A binder for this site has to cover exposed nonpolar side chains, spread over both strands and helices, while accommodating the charged and polar groups that lie among them. The target is the ribosomal-protein-S18p-alanine acetyltransferase of Ligilactobacillus, and the binder is a helical miniprotein of 66 residues.

Target sequence: MAHTLKNIKERLANKIKVIFQDKSLDFDNKDIVINGVDYFLCRNVISTIPEMVAVEQRSQSEEDIWNYNTFQLCMRDQKKALYFGLRQDDQLIGFIGCRVNASMTRMRIMRLSVLPYPDREKVAVTLVNTLFDKAAETGVRSVFVQVRTGQERLGEFYRNIGFKKAETAKNSELNNEVIKYQFLVSEK

Starting binder sequence: MPKLTREERNEREELKQYINVKLMDAYRASVTPSTSNGTIFGYAFYVTAKLRQMTLDELRELAKQV

A model of the two together, with the target as the first chain:
């Protein structure tokens, strides 16, 4: 009896703590519909890494897969990292991850991966647009992503969403053969 | 069709996260300094897979035990 009540109270306190631990990077889970299909939009955390690795294995070329350790390092600073995804029937279908700079004015998309379903592109667009909404709420002024020059389809995807090549080409990482794409977040 | 409500889906995610933390903390306390990261990561994969297979009622009951 007594240990059961203690466990309930402890679980409630931990639940509240997780939800409100860092308001600058909070994320509200919600239901969304894409092309008539129900999804659950949900924050990903360290315990989500095995599911994100599974998505990587099914969505990325073998040499480009993020492994567990890569996610762990990228998500280590939870104050500056935000990862979230879409679930269909509790299965993680796709996710996006980002990092903000110290002043919280710039946001970098670190990873975008979606299972090869027919609605893959719509899911990917939804994830990026959700990130834009979060950037605006947080006061971030620009979102950027680095794309390897050989990934022309991915570059086209970001351009079609509204990203632009950085006009100052000196911001591109030519030594790493990447192109920087940037989206300016509207703000009053 | 037995779909969960939004609140129940939130609870399911939070219970999985809570249980995962508790099980991983207990596991890390039981390993030696020579235990590889690969072995620890393998346990993390195992725990995640098991929790995904559980119903909300099973997760609620397991959360009382961890």
């Amino acid at each position: 009896m007594a240990h059961t009540l203690k466990n309930i109270k402890e679980r409630l306190a931990n639940k509240i703590k997780v939800i409100f631990q860092d308001k600058s990077l909070d994320f509200d889970n919600k239901d969304i519909v894409i092309n008539g299909v129900d999804y659950f939009l949900c924050r990903n955390v360290i315990s989500t890494i095995p599911e994100m690795v599974a998505v990587e294995q099914r969505s990325q070329s073998e040499e480009d897969i993020w492994n567990y350790n890569t996610f762990q390092l990228c998500m280590r600073d939870q104050k500056k990292a935000l990862y979230f995804g879409l679930r269909q029937d509790d299965q993680l279908i796709g996710f996006i991850g980002c990092r903000v700079n110290a002043s919280m004015t710039r946001m970098r998309i670190m990873r975008l991966s979606v299972l090869p379903y027919p609605d893959r592109e719509k899911v990917a667009v939804t994830l990026v647009n959700t990130l834009f909404d979060k950037a605006a709420e947080t006061g971030v002024r620009s979102v950027f992503v680095q794309v390897r020059t050989g990934q022309e389809r991915l570059g086209e995807f970001y351009r079609n969403i509204g990203f632009k090549k950085a006009e100052t080409a000196k911001n591109s990482e030519l030594n790493n053969e990447v192109i920087k794409y940037q989206f300016l977040v509207s703000e009053k | 069709m037995p779909k969960l409500t939004r609140e129940e889906r939130n609870e399911r995610e939070e219970l999985k996260q809570y249980i995962n933390v508790k099980l991983m903390d207990a596991y890390r306390a039981s390993v030696t300094p020579s235990t590889s990261n690969g072995t620890i990561f393998g346990y993390a994969f195992y725990v995640t897979a098991k929790l995904r297979q559980m119903t909300l009622d099973e997760l609620r009951e397991l959360a009382k035990q961890v």

Every interface here is generated by a model, and every effect on binding is predicted by scoring it, with nothing measured. Each step makes one substitution in the current lead, which at first is the starting binder.

The first step changes alanine 63 to glycine in binder helix 3, and predicted binding is essentially unchanged. Neither residue keeps a contact with the target. Glycine usually costs a helix some stability, but no such penalty is apparent here. The current lead keeps Ala63.

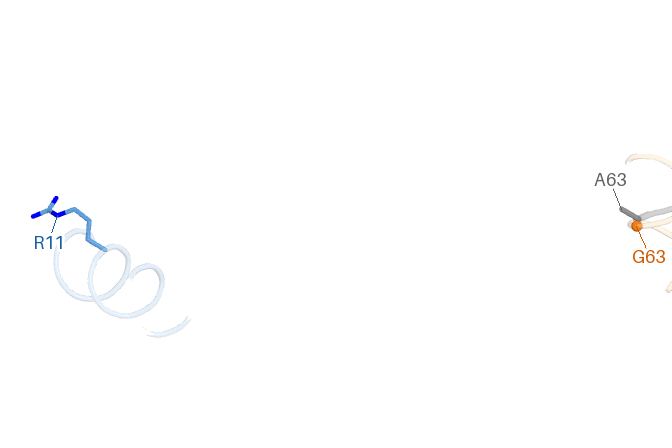
Alanine 63 to glycine, shown with target Arg11, with the old side chain in gray, the new one in orange and target residues in blue. Each close-up shows one of several predicted models, with close polar atoms joined by dashes; a bond that most other predictions lack is treated as absent in the text.

With glutamate 13 to arginine, in helix 1, predicted affinity falls sharply. Glu13 rests against target Cys42 and Arg87 and forms a salt bridge with the latter, although it also lies near the like charge of target Asp90. The variant cannot be placed reliably on the target. Reversing the charge probably turns attraction to Arg87 into repulsion, and Glu13 stays.

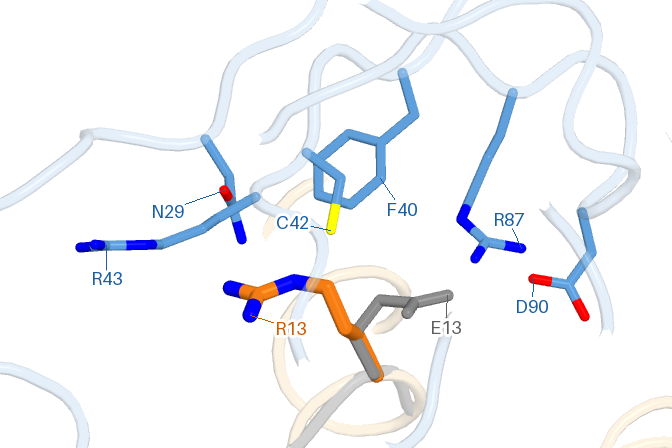
Glutamate 13 to arginine, overlaid on the earlier pose, among target residues including Cys42, Arg87 and Asp90.

Changing lysine 3 to asparagine, in the binder's opening loop, leaves the design about level in silico. The salt bridge from Lys3 to target Asp38 disappears, and Asn3 finds no lasting partner. That ion pair seems to contribute little, as is common for charges on flexible ends. The substitution is not carried forward.

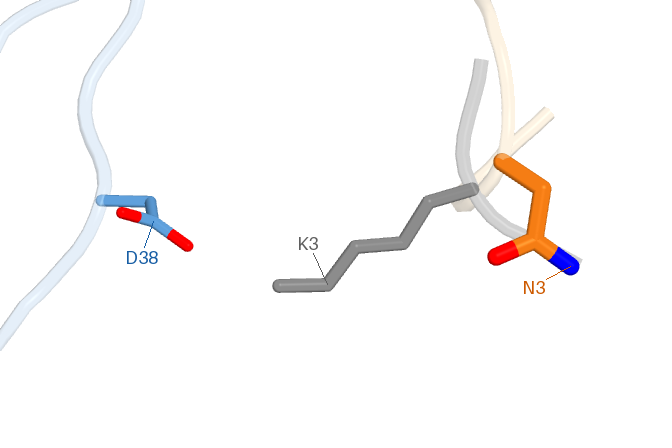
Lysine 3 to asparagine, with target Asp38.

Next comes arginine 52 to histidine in helix 2, which is far inferior by the score. Arg52 lies against target Gln91, whereas the histidine variant has no dependable binding arrangement. The shorter, mostly neutral ring may lack the reach or the charge that this position needs.

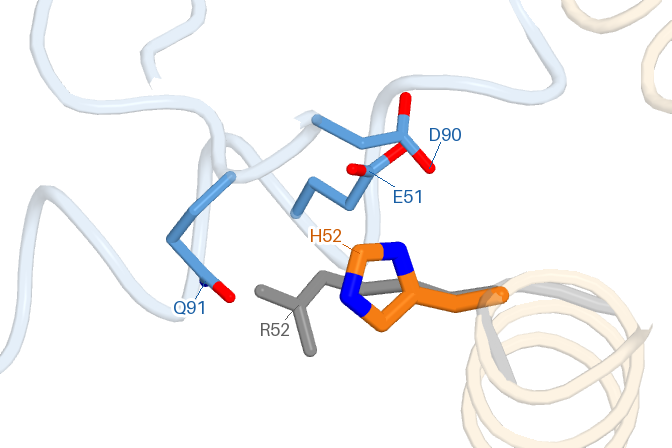
Arginine 52 to histidine, with target Glu51, Asp90 and Gln91.

At the same position, arginine 52 to aspartate makes predicted binding much weaker. The side chain that met target Gln91 is again removed, and the resulting complex is too uncertain to interpret. Both replacements sacrifice length and positive charge together, so the two properties cannot be separated. The current lead retains Arg52.

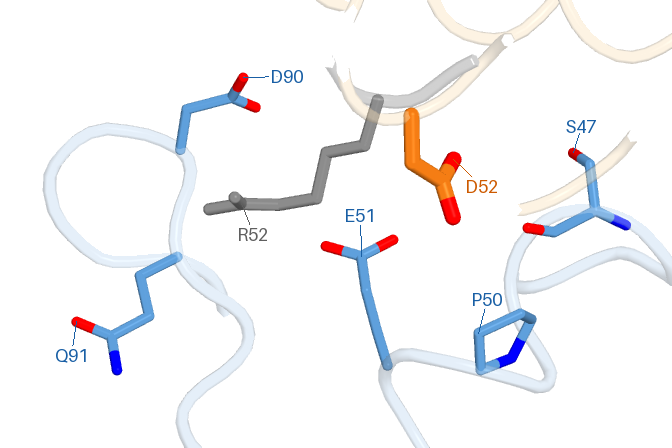
Arginine 52 to aspartate, with target residues including Glu51, Asp90 and Gln91.

One turn earlier in helix 2, threonine 48 to aspartate outperforms the current lead in silico. Thr48 touches target Pro50 and Glu51. Asp48 keeps the proline contact but brings its negative charge close to Glu51, which would ordinarily be unfavorable. Meanwhile, binder Arg52 gains a contact with Glu51. One possibility is that the aspartate helps position this arginine, whose charge offsets the repulsion. The Asp48 variant becomes the current lead.

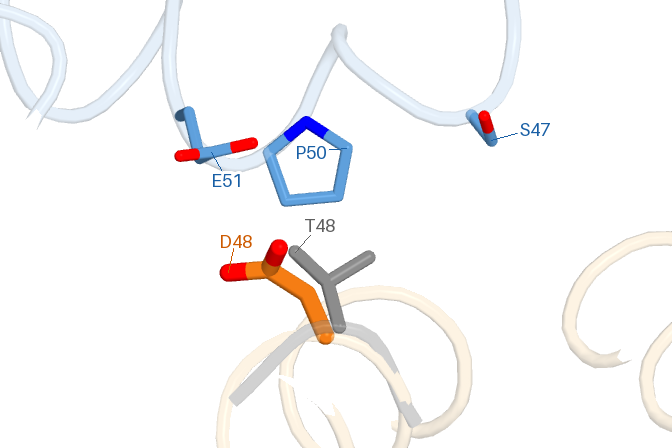
Threonine 48 to aspartate, with target Ser47, Pro50 and Glu51.

Back in helix 1, glutamine 17 to methionine brings a large fall in predicted affinity. Gln17 sits against target Val45, a seemingly suitable neighbor for methionine, yet the variant settles into no trustworthy pose. The valine contact does not explain the loss. Gln17 remains.

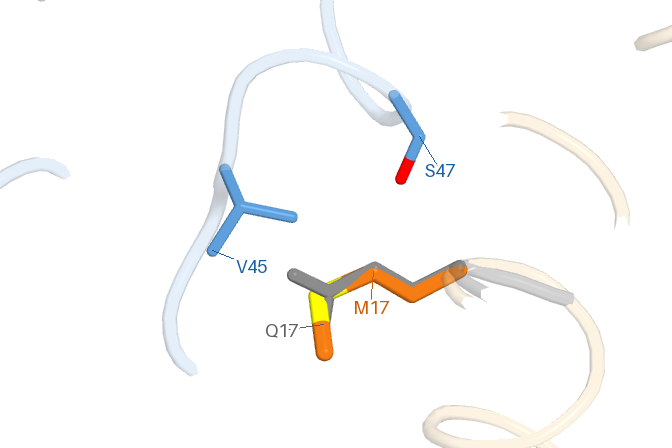
Glutamine 17 to methionine, overlaid on the earlier pose, with target Val45 and Ser47.

The following step takes phenylalanine 41 to tyrosine in helix 2, and predicted binding is stronger. Both rings lie against target Tyr68 and Asn69, but the tyrosine also forms a hydrogen bond to Asn69. Adding a polar interaction while preserving the packing plausibly accounts for the gain. Tyr41 enters the current lead.

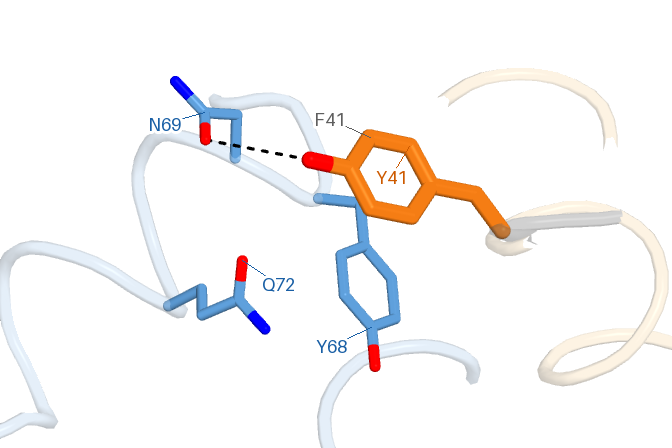
Phenylalanine 41 to tyrosine, with the old binder overlaid on the new pose beside target Tyr68, Asn69 and Gln72.

From there, tyrosine 41 to isoleucine is superior by the score. Ile41 keeps the contact with target Tyr68 but gives up both the packing and the hydrogen bond with target Asn69, which now bonds to binder Asn37. An aromatic ring thus appears unnecessary. The two results suggest that Asn69 benefits from a hydrogen-bond partner, and that a smaller hydrophobe at 41 lets Asn37 fill the role. Ile41 is carried forward.

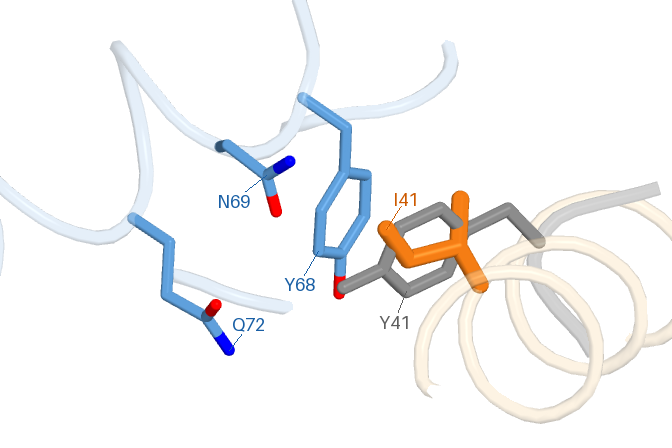
Tyrosine 41 to isoleucine, with target Tyr68, Asn69 and Gln72.

In helix 3, lysine 64 to aspartate underperforms in silico. Lys64 has no persistent target partner, while Asp64 forms a salt bridge with target Arg11, so the contacts alone would suggest a gain. Aspartate's low helix propensity might outweigh the new ion pair. Lys64 is kept.

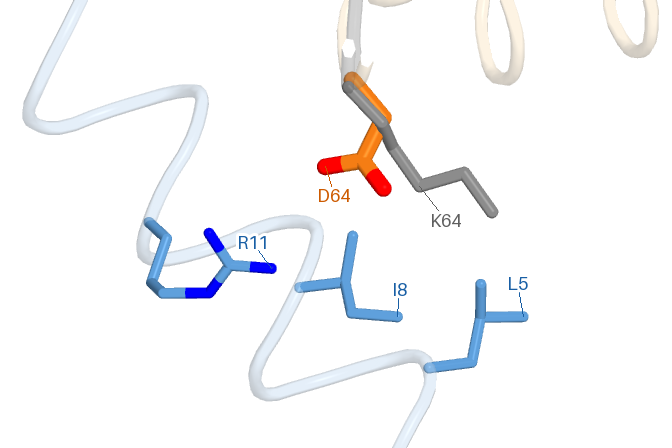
Lysine 64 to aspartate, with target Leu5, Ile8 and Arg11.

Glutamate 61 to tryptophan, also in helix 3, gives much weaker predicted binding. Glu61 makes no stable contact with the target, and the variant's placement is uncertain, leaving no explanation at the interface. An indirect effect of the bulky ring on the binder's fold is conceivable. The substitution is dropped.

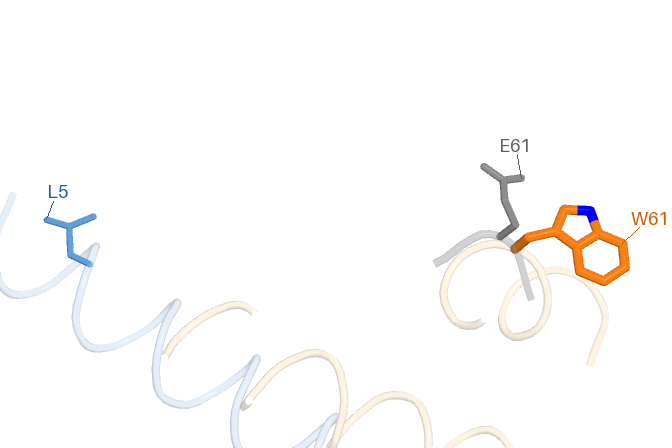
Glutamate 61 to tryptophan, with target Leu5.

When the next step changes aspartate 48 to tyrosine, predicted affinity falls steeply. Asp48 fits against target Pro50, close to Glu51, but the tyrosine variant yields no convincing complex. Since threonine and aspartate are both accommodated, the ring may simply be too large for this part of helix 2. Asp48 stays.

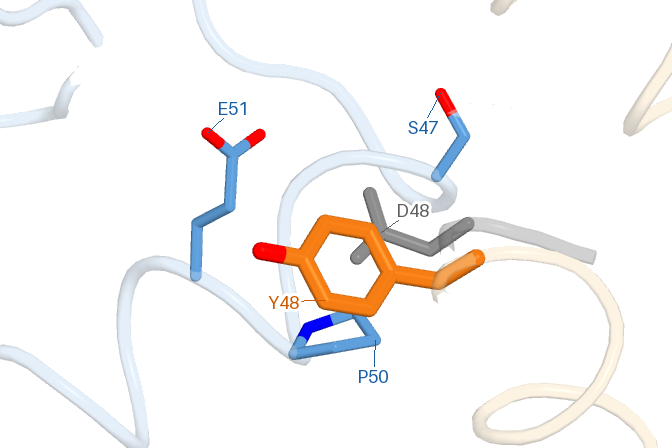
Aspartate 48 to tyrosine, with target Ser47, Pro50 and Glu51.

Arginine 12 to lysine, in helix 1, is inferior by the score. Each residue touches target Asp90 and forms a salt bridge with it, so the contacts do not distinguish them. Arginine's flat guanidinium group may engage the carboxylate with better geometry than lysine's single amine. The current lead keeps Arg12.

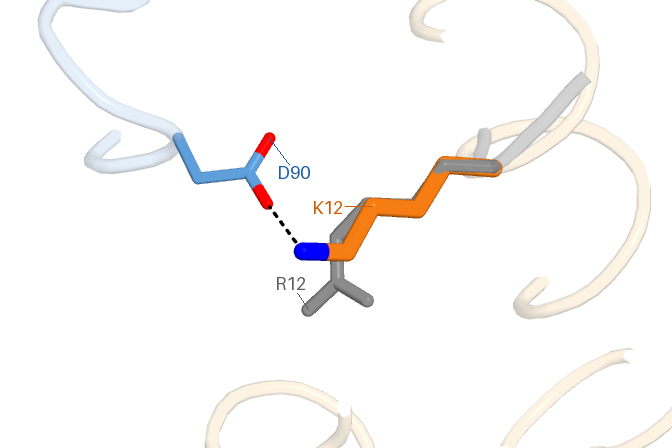
Arginine 12 to lysine, with target Asp90.

A turn away, arginine 9 to glutamate underperforms by a wide margin in silico. Arg9 pairs with target Asp31 and lies against target Phe40, whereas no reliable pose emerges with glutamate. The likely cause is that a salt bridge gives way to two facing negative charges, perhaps with poorer coverage of the ring. Arg9 is retained.

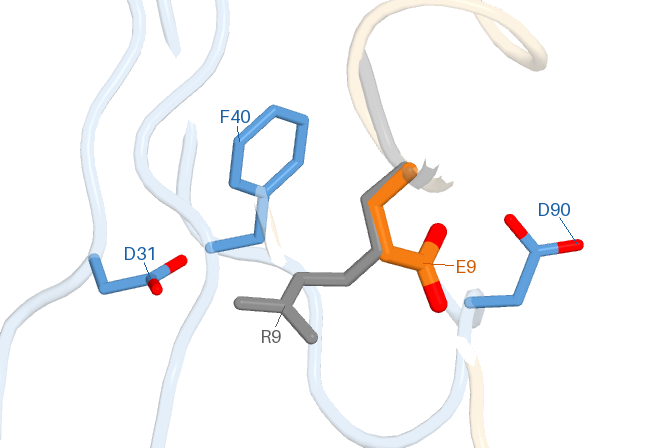
Arginine 9 to glutamate, overlaid on the earlier pose, with target Asp31, Phe40 and Asp90.

Near the start of helix 1, arginine 6 to phenylalanine makes predicted binding much stronger. In the current lead, Arg6 hydrogen-bonds to the backbone of target Asn29 and touches target Asp31. Phe6 loses that bond but spreads across target Asn29, Lys30, Asp31 and Phe40. A rigid ring can cover the carbon-rich parts of polar residues as well as an aromatic neighbor, and this broader packing probably repays the lost bond. Phe6 joins the current lead.

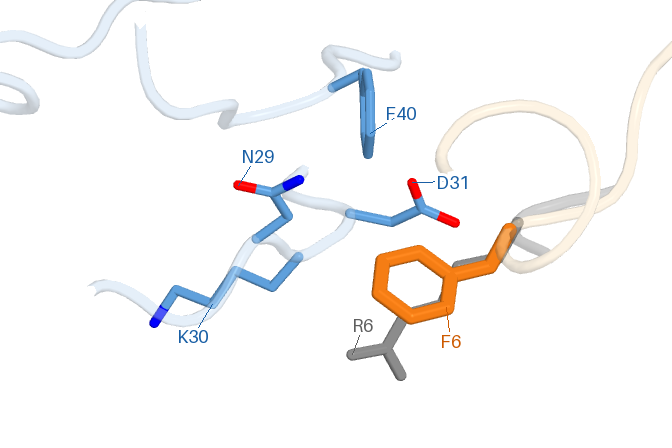
Arginine 6 to phenylalanine, with target Asn29, Lys30, Asp31 and Phe40.

In helix 2, phenylalanine 45 to glutamine is far inferior by the score. Phe45 covers a nonpolar patch formed by target Pro50, Val53 and Tyr68. Gln45 reaches only Pro50, adding a hydrogen bond to its backbone. Elsewhere, binder Lys3, Ala44 and Asp48 gain contacts, while binder Asn10, Arg12 and Glu13 lose their packing against target Phe40, Asp90 and Arg87, respectively. These distant changes suggest that the ring helps seat the whole binder. Phe45 stays.

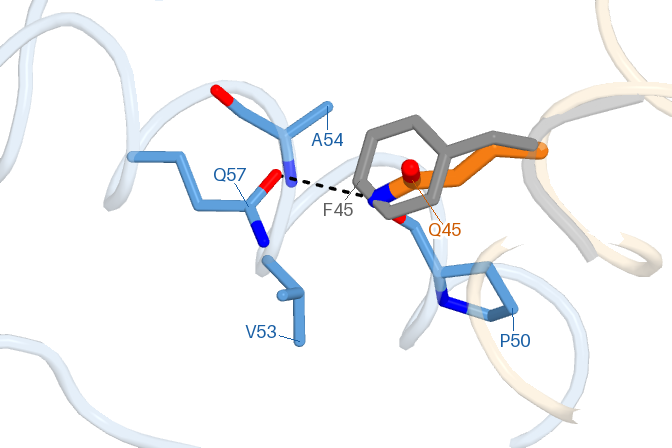
Phenylalanine 45 to glutamine, with the old binder overlaid on the new pose beside target Pro50, Val53, Ala54 and Gln57.

With glutamine 17 to glutamate, predicted affinity holds about steady. Both residues rest against target Val45, and in the variant binder Lys64 also touches target Thr4. Taken with the methionine result, this suggests that position 17 suits a polar side chain of glutamine's shape, whether neutral or acidic. The current lead is unchanged.

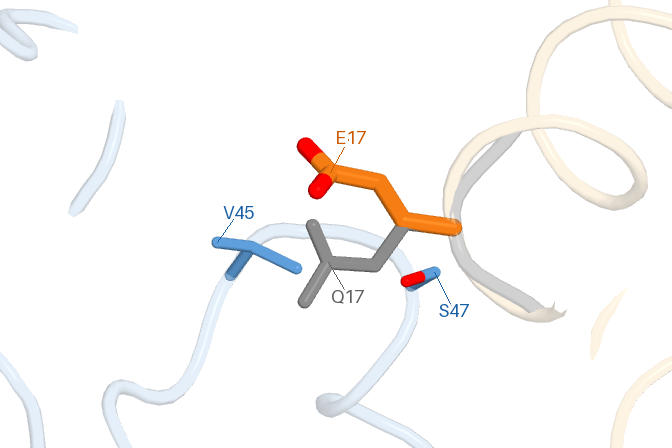
Glutamine 17 to glutamate, with the old binder overlaid on the new pose beside target Val45 and Ser47.

The best design of the series differs from the start by Phe6, Ile41 and Asp48. Its predicted binding is much stronger than that of the starting binder, and its interface is modelled with confidence.

Final binder sequence: MPKLTFEERNEREELKQYINVKLMDAYRASVTPSTSNGTIIGYAFYVDAKLRQMTLDELRELAKQV

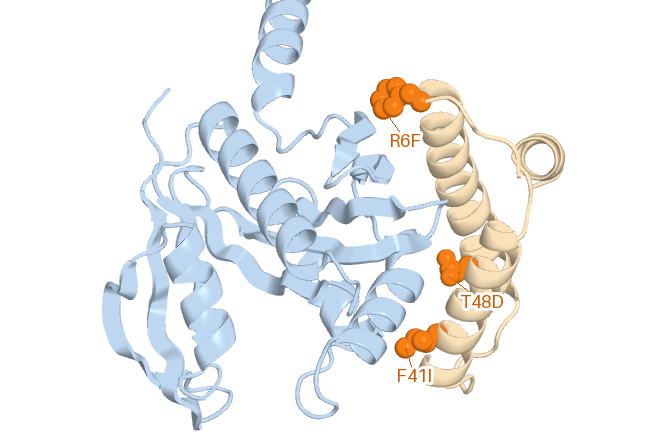
The final complex, with the target in pale blue, the binder in pale orange and the side chains that differ from the start as orange spheres.

Against the target's strands and adjoining loops, the predictions favor a binder helix that combines aromatic packing with matched charges. This means phenylalanine at 6 over target Asn29 to Asp31 and Phe40, arginine at 9 for target Asp31, arginine in preference to lysine at 12 for target Asp90, and glutamate at 13 for target Arg87. Glutamine or glutamate serves at 17, beside target Val45.

Against the target's helices, they favor phenylalanine at 45 on the Pro50, Val53 and Tyr68 patch, and isoleucine at 41 on the same tyrosine, with binder Asn37 bonding to target Asn69. Position 48 does best with a small aspartate by target Pro50, and position 52 with an arginine reaching target Glu51.

The predictions argue against reversing the charge at 9 or 13, and against methionine at 17, glutamine at 45, a bulky ring at 48 or a shorter side chain at 52. They also counsel care in helix 3, where tryptophan at 61 and aspartate at 64 lower predicted affinity even though the residues they replace hold no lasting contact with the target.